Researcher: The target is ferrous iron transport protein A from Bacillota: MHHADTVTPENCHTHSAGGPRVPLSFVRAGKEATVQSVSGKDETKRFLGSLGLVEGAHVCVISEMNGDVIVKVKGTRVAISKSMARRVMTV

The starting antibody Fv, numbered sequentially along each chain, is: VH: EVQLVESGGGLVQPGGSLRLSCAASGFTVRSYEMHWVRQAPGKGLEWVASINLEISSTSYADSVKGRFTISADTSKNTAYLQMNSLRAEDTAVYYCAREKEPDYDGDYDDGDAIAYWGQGTLVTVSS VL: DIQMTQSPSSLSASVGDRVTITCRASQSIGNKLAWYQQKPGKAPKLLIYSASNLQSGVPSRFSGSRSGTDFTLTISSLQPEDFATYYCQQDDSDPDTFGQGTKVEIK

Predicted starting complex, target first:
């Protein structure tokens, strides 16, 4: 699925330069972040990469609940569980 | 507190079957990769199988492919190892284990180290 | 499959000695190597993850290092409680594989 929410109001703010490194599961709704690294063995990294979550990717957190997130990455909304989001370190 | 309690081991004849259970507490089995690792008497550790429900992945050692099936029941928070066509060389203590939480310190590219282990259940395959 | 060649298979040392155990991967695995300690009759205990990171609660006399596909576990000053068998394990990709173990005996 892509383009589903391209018409929604912009709710993301740039992550300030020099901000703390945080797991994606801790990024608040409305914040933009850049993927710094993805932890785990190759199978886990391939899974997250298939969702667009690779080093250098820009992600916008659309909603967040208890660490589960819905993010926009490469124009596509993706739901990511807390257990997977915690493997994605962001800046 | 993370706890893993294995059960279902015992004596079985070659060609027989057993199902091992691993009751988990302090976490949900859906959220962490689960492993079975075995150790034959007097021998080293041998990884047997893993399941990651979040990514729909199961993996097996070549020595058990086609004979063993790893599974999990999230409603019981329990992982299983179904062992069929058992052979004498399958005699071992079988450990249930869980992956480590990700480390958020530094820039390390963490693997999937196994941080939590049960006490094991003995499977003996003999005539 | 990735093979882990661990050496030596056993060693004897005195309390206070510096002990090194090596493990070689058959292909590049980056830093995705763990070290475990196992005492007789007990489950393994994680010592080192990601080649060099010390697991919480593990004494600082344990350390890990990497040079290419060669990995080393070092015990800087062997203590009587360090009598155990040590295993490396690659955790880069399935199937996970363990080294064959190193039994450390204290004289």
């Amino acid at each position: 699925m892509h383009h589903a929410d391209t018409v929604t109001p912009e709710n993301c703010h740039t992550h300030s330069a020099g901000g703390p490194r945080v797991p994606l599961s801790f990024v608040r709704a409305g914040k933009e972040a850049t993927v710094q690294s993805v932890s785990g063995k190759d199978e886990t990294k391939r899974f997250l990469g298939s969702l667009g979550l690779v080093e250098g990717a820009h992600v916008c957190v659309i909603s967040e609940m208890n660490g589960d997130v819905i993010v926009k990455v490469k124009g596509t909304r993706v739901a990511i569980s807390k257990s997977m989001a915690r493997r994605v370190m962001t800046v | 507190e993370v706890q893993l309690v294995e059960s279902g081991g015992g004596l079985v004849q070659p060609g027989g079957s057993l199902r091992l259970s691993c009751a988990a507490s302090g976490f949900t089995v859906r959220s962490y990769e689960m492993h079975w690792v075995r150790q034959a008497p007097g021998k080293g550790l041998e990884w047997v199988a893993s399941i990651n429900l979040e990514i729909s992945s199961t993996s097996y050692a070549d020595s058990v492919k086609g004979r063993f099936t790893i599974s999990a029941d999230t409603s019981k928070n329990t992982a299983y190892l179904q062992m069929n066509s058992l052979r004498a060389e399958d005699t071992a203590v079988y450990y249930c284990a869980r992956e480590k939480e990700p480390d958020y310190d530094g820039d390390y590219d963490d693997g999937d180290a196994i941080a939590y282990w049960g006490q094991g259940t003995l499977v003996t395959v003999s005539s | 499959d990735i093979q882990m060649t661990q050496s030596p298979s056993s060693l004897s040392a005195s309390v206070g000695d510096r002990v090194t155990i090596t493990c070689r991967a058959s292909q590049s695995i980056g830093n995705k190597l763990a070290w475990y300690q196992q005492k007789p009759g007990k489950a393994p205990k994680l010592l080192i993850y990601s080649a060099s990171n010390l697991q919480s609660g593990v004494p600082s006399r344990f350390s890990g290092s990497r040079s290419g596909t060669d990995f080393t576990l070092t015990i800087s000053s062997l203590q009587p409680e360090d009598f155990a068998t040590y295993y490396c394990q690659q955790d880069d990709s399935d199937p996970d594989t363990f080294g064959q173990g190193t039994k450390v005996e204290i004289k």

Modeller: All structures and binding effects here are computed, not measured.

Researcher: Do VH Ser31 to Asp and VH Asp110 to Asn together strengthen or weaken the complex?

Modeller: They are predicted to strengthen it, and this variant becomes the reference. In CDR-H3, Asn110 keeps the backbone hydrogen bond to target Gly40 and adds a bond to target Ser39. In CDR-H1, position 31 trades a backbone bond to target Arg86 for packing against target Ser83. VL Lys32 loses its salt bridge to target Asp42. Either mutation could account for the gain.

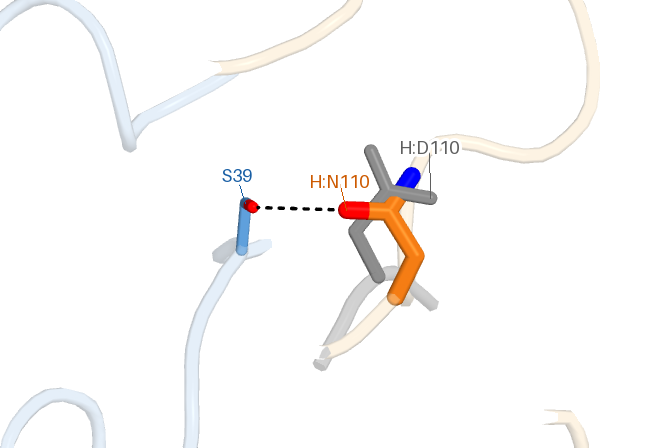
VH Asp110 to Asn beside target Ser39, with the old side chain gray, the new one orange and the target blue. Throughout, dashed lines are the polar contacts of just the one model drawn; the text follows the consensus of the predictions, so the two can differ.

Researcher: Does the variant with VH Gly106 to Asp and VL Asp94 to Thr weaken or strengthen the association?

Modeller: It weakens the predicted association. VH Asp106 replaces a backbone bond to target Arg21 with a salt bridge. In CDR-L3, Thr94 hydrogen-bonds to target Glu43 and removes a like-charge pairing, but gives up the salt bridge to target Lys41. VH Tyr108 also loses contacts with target Arg86 and Arg87, so the new bonds may not repay the disturbance.

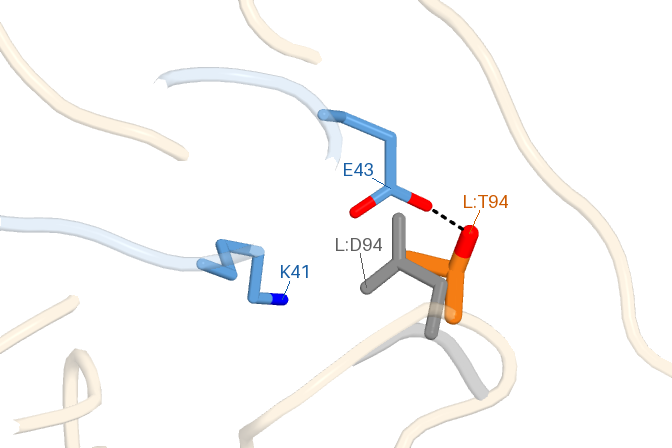
VL Asp94 to Thr, with target Lys41 and Glu43.

Researcher: Should I expect VH Tyr104 to Thr with VH Asp112 to Glu to leave binding intact, or change it?

Modeller: Expect a large change for the worse. The CDR-H3 tyrosine lies against target Pro23, Arg86 and Met89, whereas the small threonine makes no lasting contact. Glu112 keeps the salt bridge to target Arg87 and reaches target Gly40 and Lys41, but VH Asn110 loses its bond to Gly40. Lost ring packing may contribute, though the mutations are not separated.

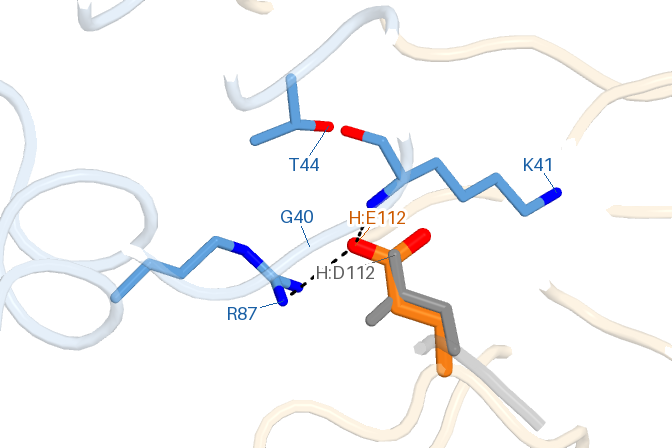
VH Asp112 to Glu, with target Gly40, Lys41, Thr44 and Arg87.

Researcher: Hypothetically, would VH Glu33 to Asp with VH Tyr104 to Asp make binding worse or better?

Modeller: Worse, by prediction. The shorter acid at CDR-H1 position 33 pairs with target Arg87 instead of Lys41. Asp104 leaves the tyrosine's patch for target Phe26. The whole binder shifts, and VH Tyr32 loses its hydrogen bond to target Arg86, so the cost is hard to localize.

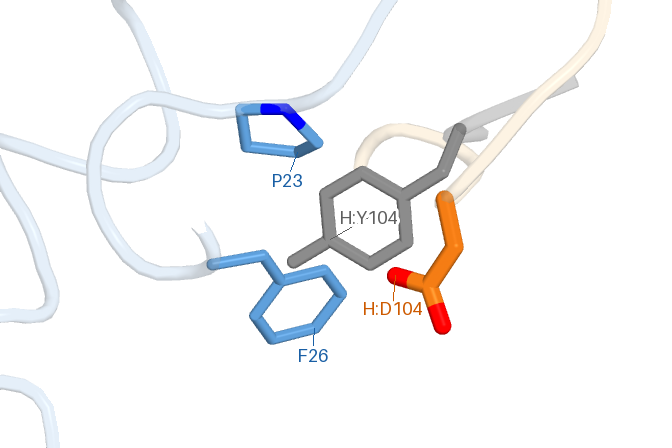
VH Tyr104 to Asp, with target Pro23 and Phe26 and the old binder laid onto the new pose.

Researcher: Consider VH Tyr108 to Phe. Does it raise, lower or preserve binding?

Modeller: It raises predicted binding and is carried forward. Without its hydroxyl, this CDR-H3 ring loses a hydrogen bond to the backbone of target Arg86. It still rests on target Ser37, Val38, Ser39, Arg87 and Met89, and adds Val88. I infer that this site, mostly on strands, suits a nonpolar ring. Salt bridges also rearrange, with VH Asp112 moving from target Arg87 to Lys41 and VL Asp96 releasing Lys41.

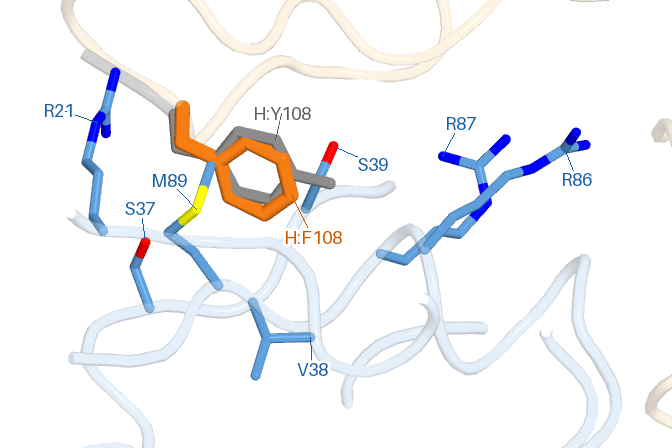
VH Tyr108 to Phe, with target residues including Val38, Ser39, Arg86, Arg87 and Met89.

Researcher: How does the variant with VH Glu33 to Met and VL Asp96 to Ser compare with the reference in affinity?

Modeller: Its predicted affinity falls far short. Methionine cannot keep the salt bridge from VH Glu33 to target Lys41 and only grazes target Thr44. VL position 96 is marginal to Lys41 before and after. VH Asp112 also loses its bridge to that lysine, so stripping away Lys41's acidic partners is a plausible cause.

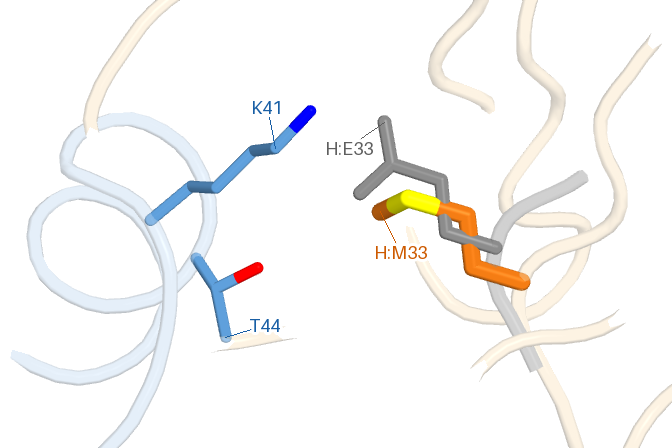
VH Glu33 to Met, with target Lys41 and Thr44.

Researcher: Do VH Pro102 to Thr and VH Gly106 to Val strengthen or weaken the complex?

Modeller: They greatly weaken it in the model. Pro102 sits against the helical target residues Arg86 and Arg87, while threonine merely brushes target Ser39. Val106 loses glycine's backbone bond to target Arg21. Proline restricts a backbone and glycine permits unusual turns, so either may help shape CDR-H3.

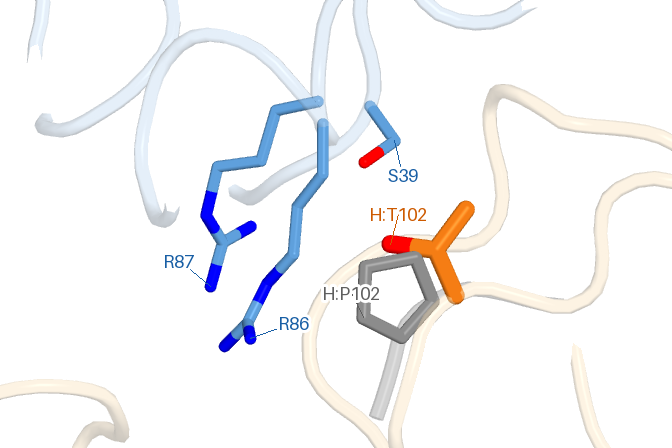
VH Pro102 to Thr, with target Ser39, Arg86 and Arg87.

Researcher: Does the variant with VH Tyr104 to Glu and VL Asp92 to Ile weaken or strengthen the association?

Modeller: Neither, as modelled, so the reference stays. Glu104 gives up the tyrosine's contacts and lies against target Phe26. In CDR-L3, Ile92 keeps the backbone bond to target Asp42 while removing a neighboring negative charge. That relief, or new bonds from VH Asp109 and Asp112 to the target backbone at Gly40 and Lys41, may offset the missing ring.

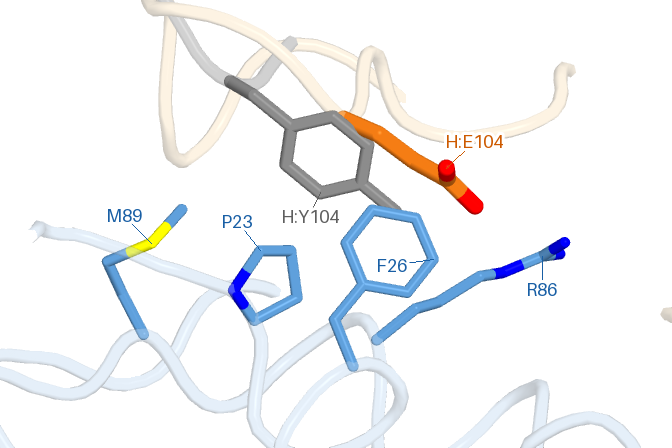
VH Tyr104 to Glu, with target Pro23, Phe26, Arg86 and Met89.

Researcher: Should I expect VH Ser50 to Ala with VL Asp91 to Ala to leave binding intact, or change it?

Modeller: Expect it to stay intact, with no new reference. Both original residues, in CDR-H2 and CDR-L3, only skim target Lys41. VH Ala50 loses that touch and VL Ala91 keeps it, so there was probably little to lose.

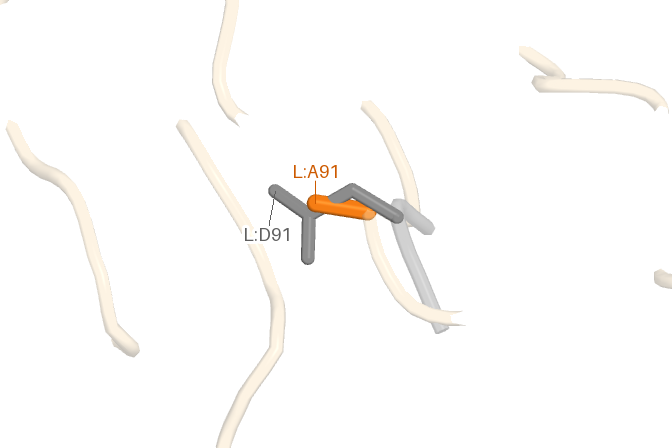
VL Asp91 to Ala, with no target residue close enough to be drawn.

Researcher: Hypothetically, would VH Glu54 to Asp with VL Asp92 to Lys make binding worse or better?

Modeller: Better, the prediction says, and both enter the reference. In CDR-H2, Asp54 keeps its contacts with target Ser81 and Met84 and adds a hydrogen bond to Ser83. VL Lys92 retains the backbone bond to target Asp42, and now packs against it and forms a salt bridge. A likely repulsion has become an attraction, although this pair alone cannot apportion the credit.

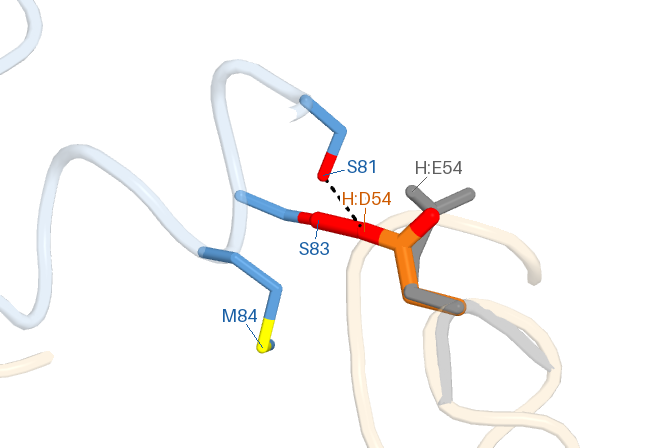
VH Glu54 to Asp, with target Ser81, Ser83 and Met84.

Researcher: Consider VH Asp54 to Glu with VL Asn53 to Arg. Does that raise, lower or preserve binding?

Modeller: It preserves predicted binding, and neither is kept. Restoring glutamate drops the bond to target Ser83, while VL position 53, in CDR-L2, has no stable target contact either way. Since the reversal seems to cost little, VL Lys92 is the likelier source of the previous gain.

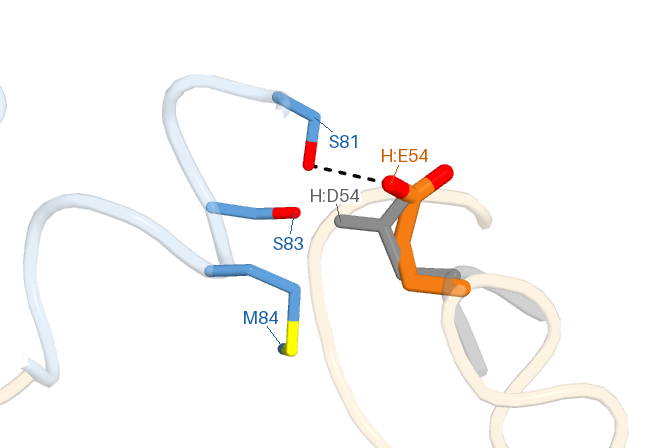
VH Asp54 to Glu, with target Ser81, Ser83 and Met84.

Researcher: How does VH Ile55 to Lys compare with the reference in affinity?

Modeller: It matches the reference closely in predicted affinity and is not adopted. This CDR-H2 isoleucine touches target Glu43, Phe47 and Met84, all helical. Lysine keeps the last two and hydrogen-bonds to target Thr44. Its long hydrocarbon stem can apparently stand in for isoleucine.

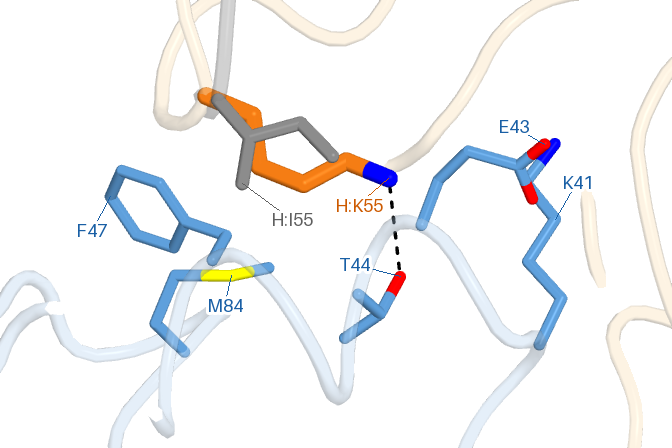
VH Ile55 to Lys, with target residues including Glu43, Thr44, Phe47 and Met84.

Researcher: Do VH Phe108 to Leu and VL Asp91 to Ser strengthen or weaken the complex?

Modeller: They weaken the modelled complex. Leucine touches target Arg21 and Met89, but loses Val38, Ser39, Arg87 and Val88, including a backbone bond to Ser39. VL position 91 remains peripheral to target Lys41 and tolerated alanine earlier. That points to the lost ring, suggesting that hydrophobicity alone is not enough here.

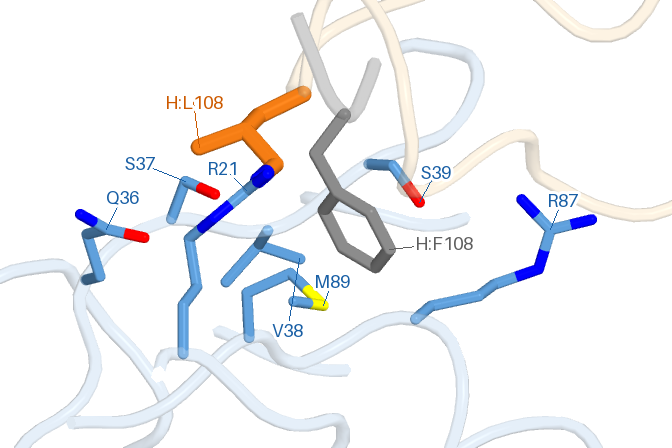
VH Phe108 to Leu, with target residues including Arg21, Val38, Ser39, Arg87 and Met89.

Researcher: Does the variant with VH Tyr104 to Val and VL Lys92 to Glu weaken or strengthen the association?

Modeller: It sharply weakens the computed association. Val104 holds on to target Arg21 and Pro23 but no longer reaches Met89. VL Glu92 keeps its backbone bond to target Asp42, yet replaces the salt bridge with like charges side by side. Both could hurt, and the charge effect fits the earlier results at position 92.

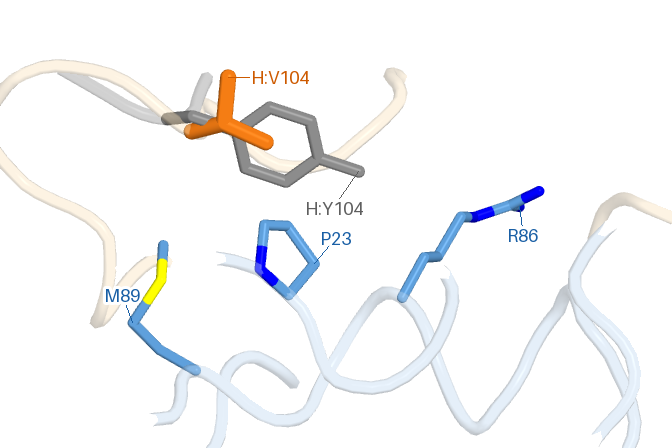
VH Tyr104 to Val, with target Pro23, Arg86 and Met89.

Researcher: Should I expect VH Asp31 to Gln to leave binding intact, or change it?

Modeller: Expect it intact, so Asp31 stays. In the current reference this residue bonds to target Arg86 through its backbone. Glutamine does the same and adds packing on target Ser83. A negative charge seems unnecessary here.

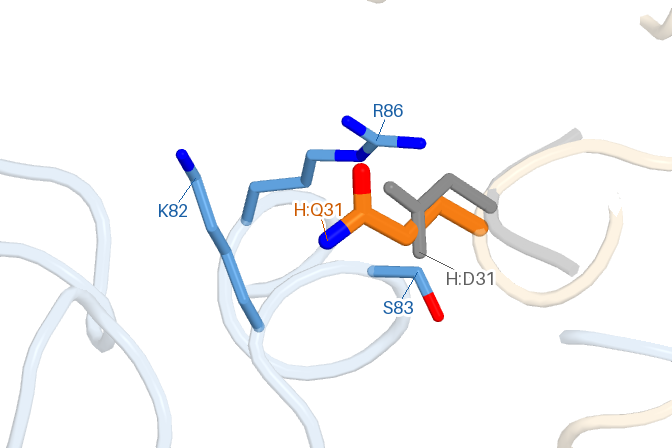
VH Asp31 to Gln, with target Lys82, Ser83 and Arg86.

Researcher: Hypothetically, would VL Asp91 to Thr with VL Asp96 to Val make binding worse or better?

Modeller: Neither, according to the prediction, and the reference stands. Position 91 still only grazes target Lys41. Asp96 forms a salt bridge with that lysine in the current reference, and valine loses the contact. The bridge appears dispensable, perhaps because VH Glu33 and VL Asp94 also pair with Lys41.

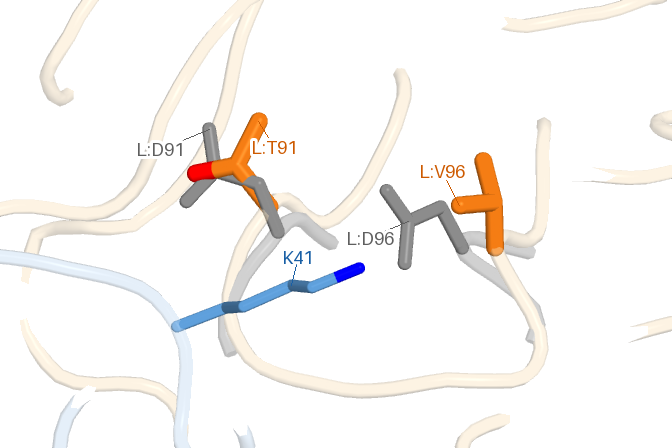
VL Asp96 to Val and VL Asp91 to Thr, with target Lys41.

Researcher: Which design is best overall?

Modeller: The one combining VH Ser31 to Asp, Glu54 to Asp, Tyr108 to Phe and Asp110 to Asn with VL Asp92 to Lys. It is predicted to bind far better than the start, and its interface is modelled with confidence: VH: EVQLVESGGGLVQPGGSLRLSCAASGFTVRDYEMHWVRQAPGKGLEWVASINLDISSTSYADSVKGRFTISADTSKNTAYLQMNSLRAEDTAVYYCAREKEPDYDGDFDNGDAIAYWGQGTLVTVSS VL: DIQMTQSPSSLSASVGDRVTITCRASQSIGNKLAWYQQKPGKAPKLLIYSASNLQSGVPSRFSGSRSGTDFTLTISSLQPEDFATYYCQQDKSDPDTFGQGTKVEIK

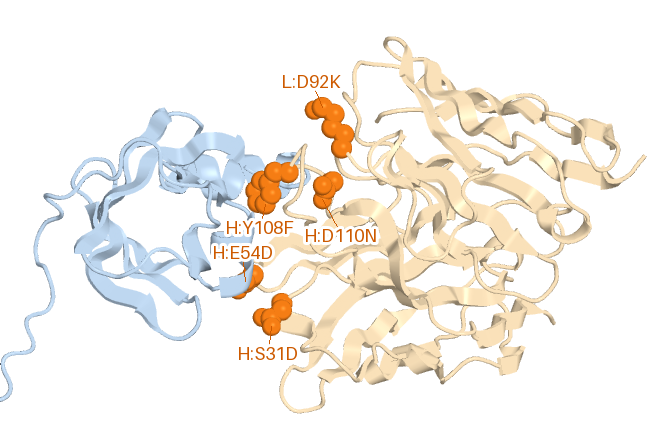
The whole final complex, with the target pale blue, the binder pale orange and side chains that differ from the start as orange spheres.

Researcher: What does this target want from a binder?

Modeller: The predictions favor a nonpolar aromatic ring at VH 108, covering target Val38, Ser39, Arg87, Val88 and Met89. This is the only gain traced to a single mutation. They also favor matched charges: lysine at VL 92 facing target Asp42, acids at VH 33 and VL 94 for target Lys41, and acids in CDR-H3 for target Arg87 and Lys45.

Paired mutations support keeping VH Pro102 and Gly106, and more tentatively VH Tyr104, whose loss was tolerated once. VH 31, 54 and 55 and VL 91 and 96 look more forgiving. The things to avoid are an acid facing target Asp42, a smaller side chain at VH 108, and changes that leave target Lys41 short of partners or disturb the shape of CDR-H3.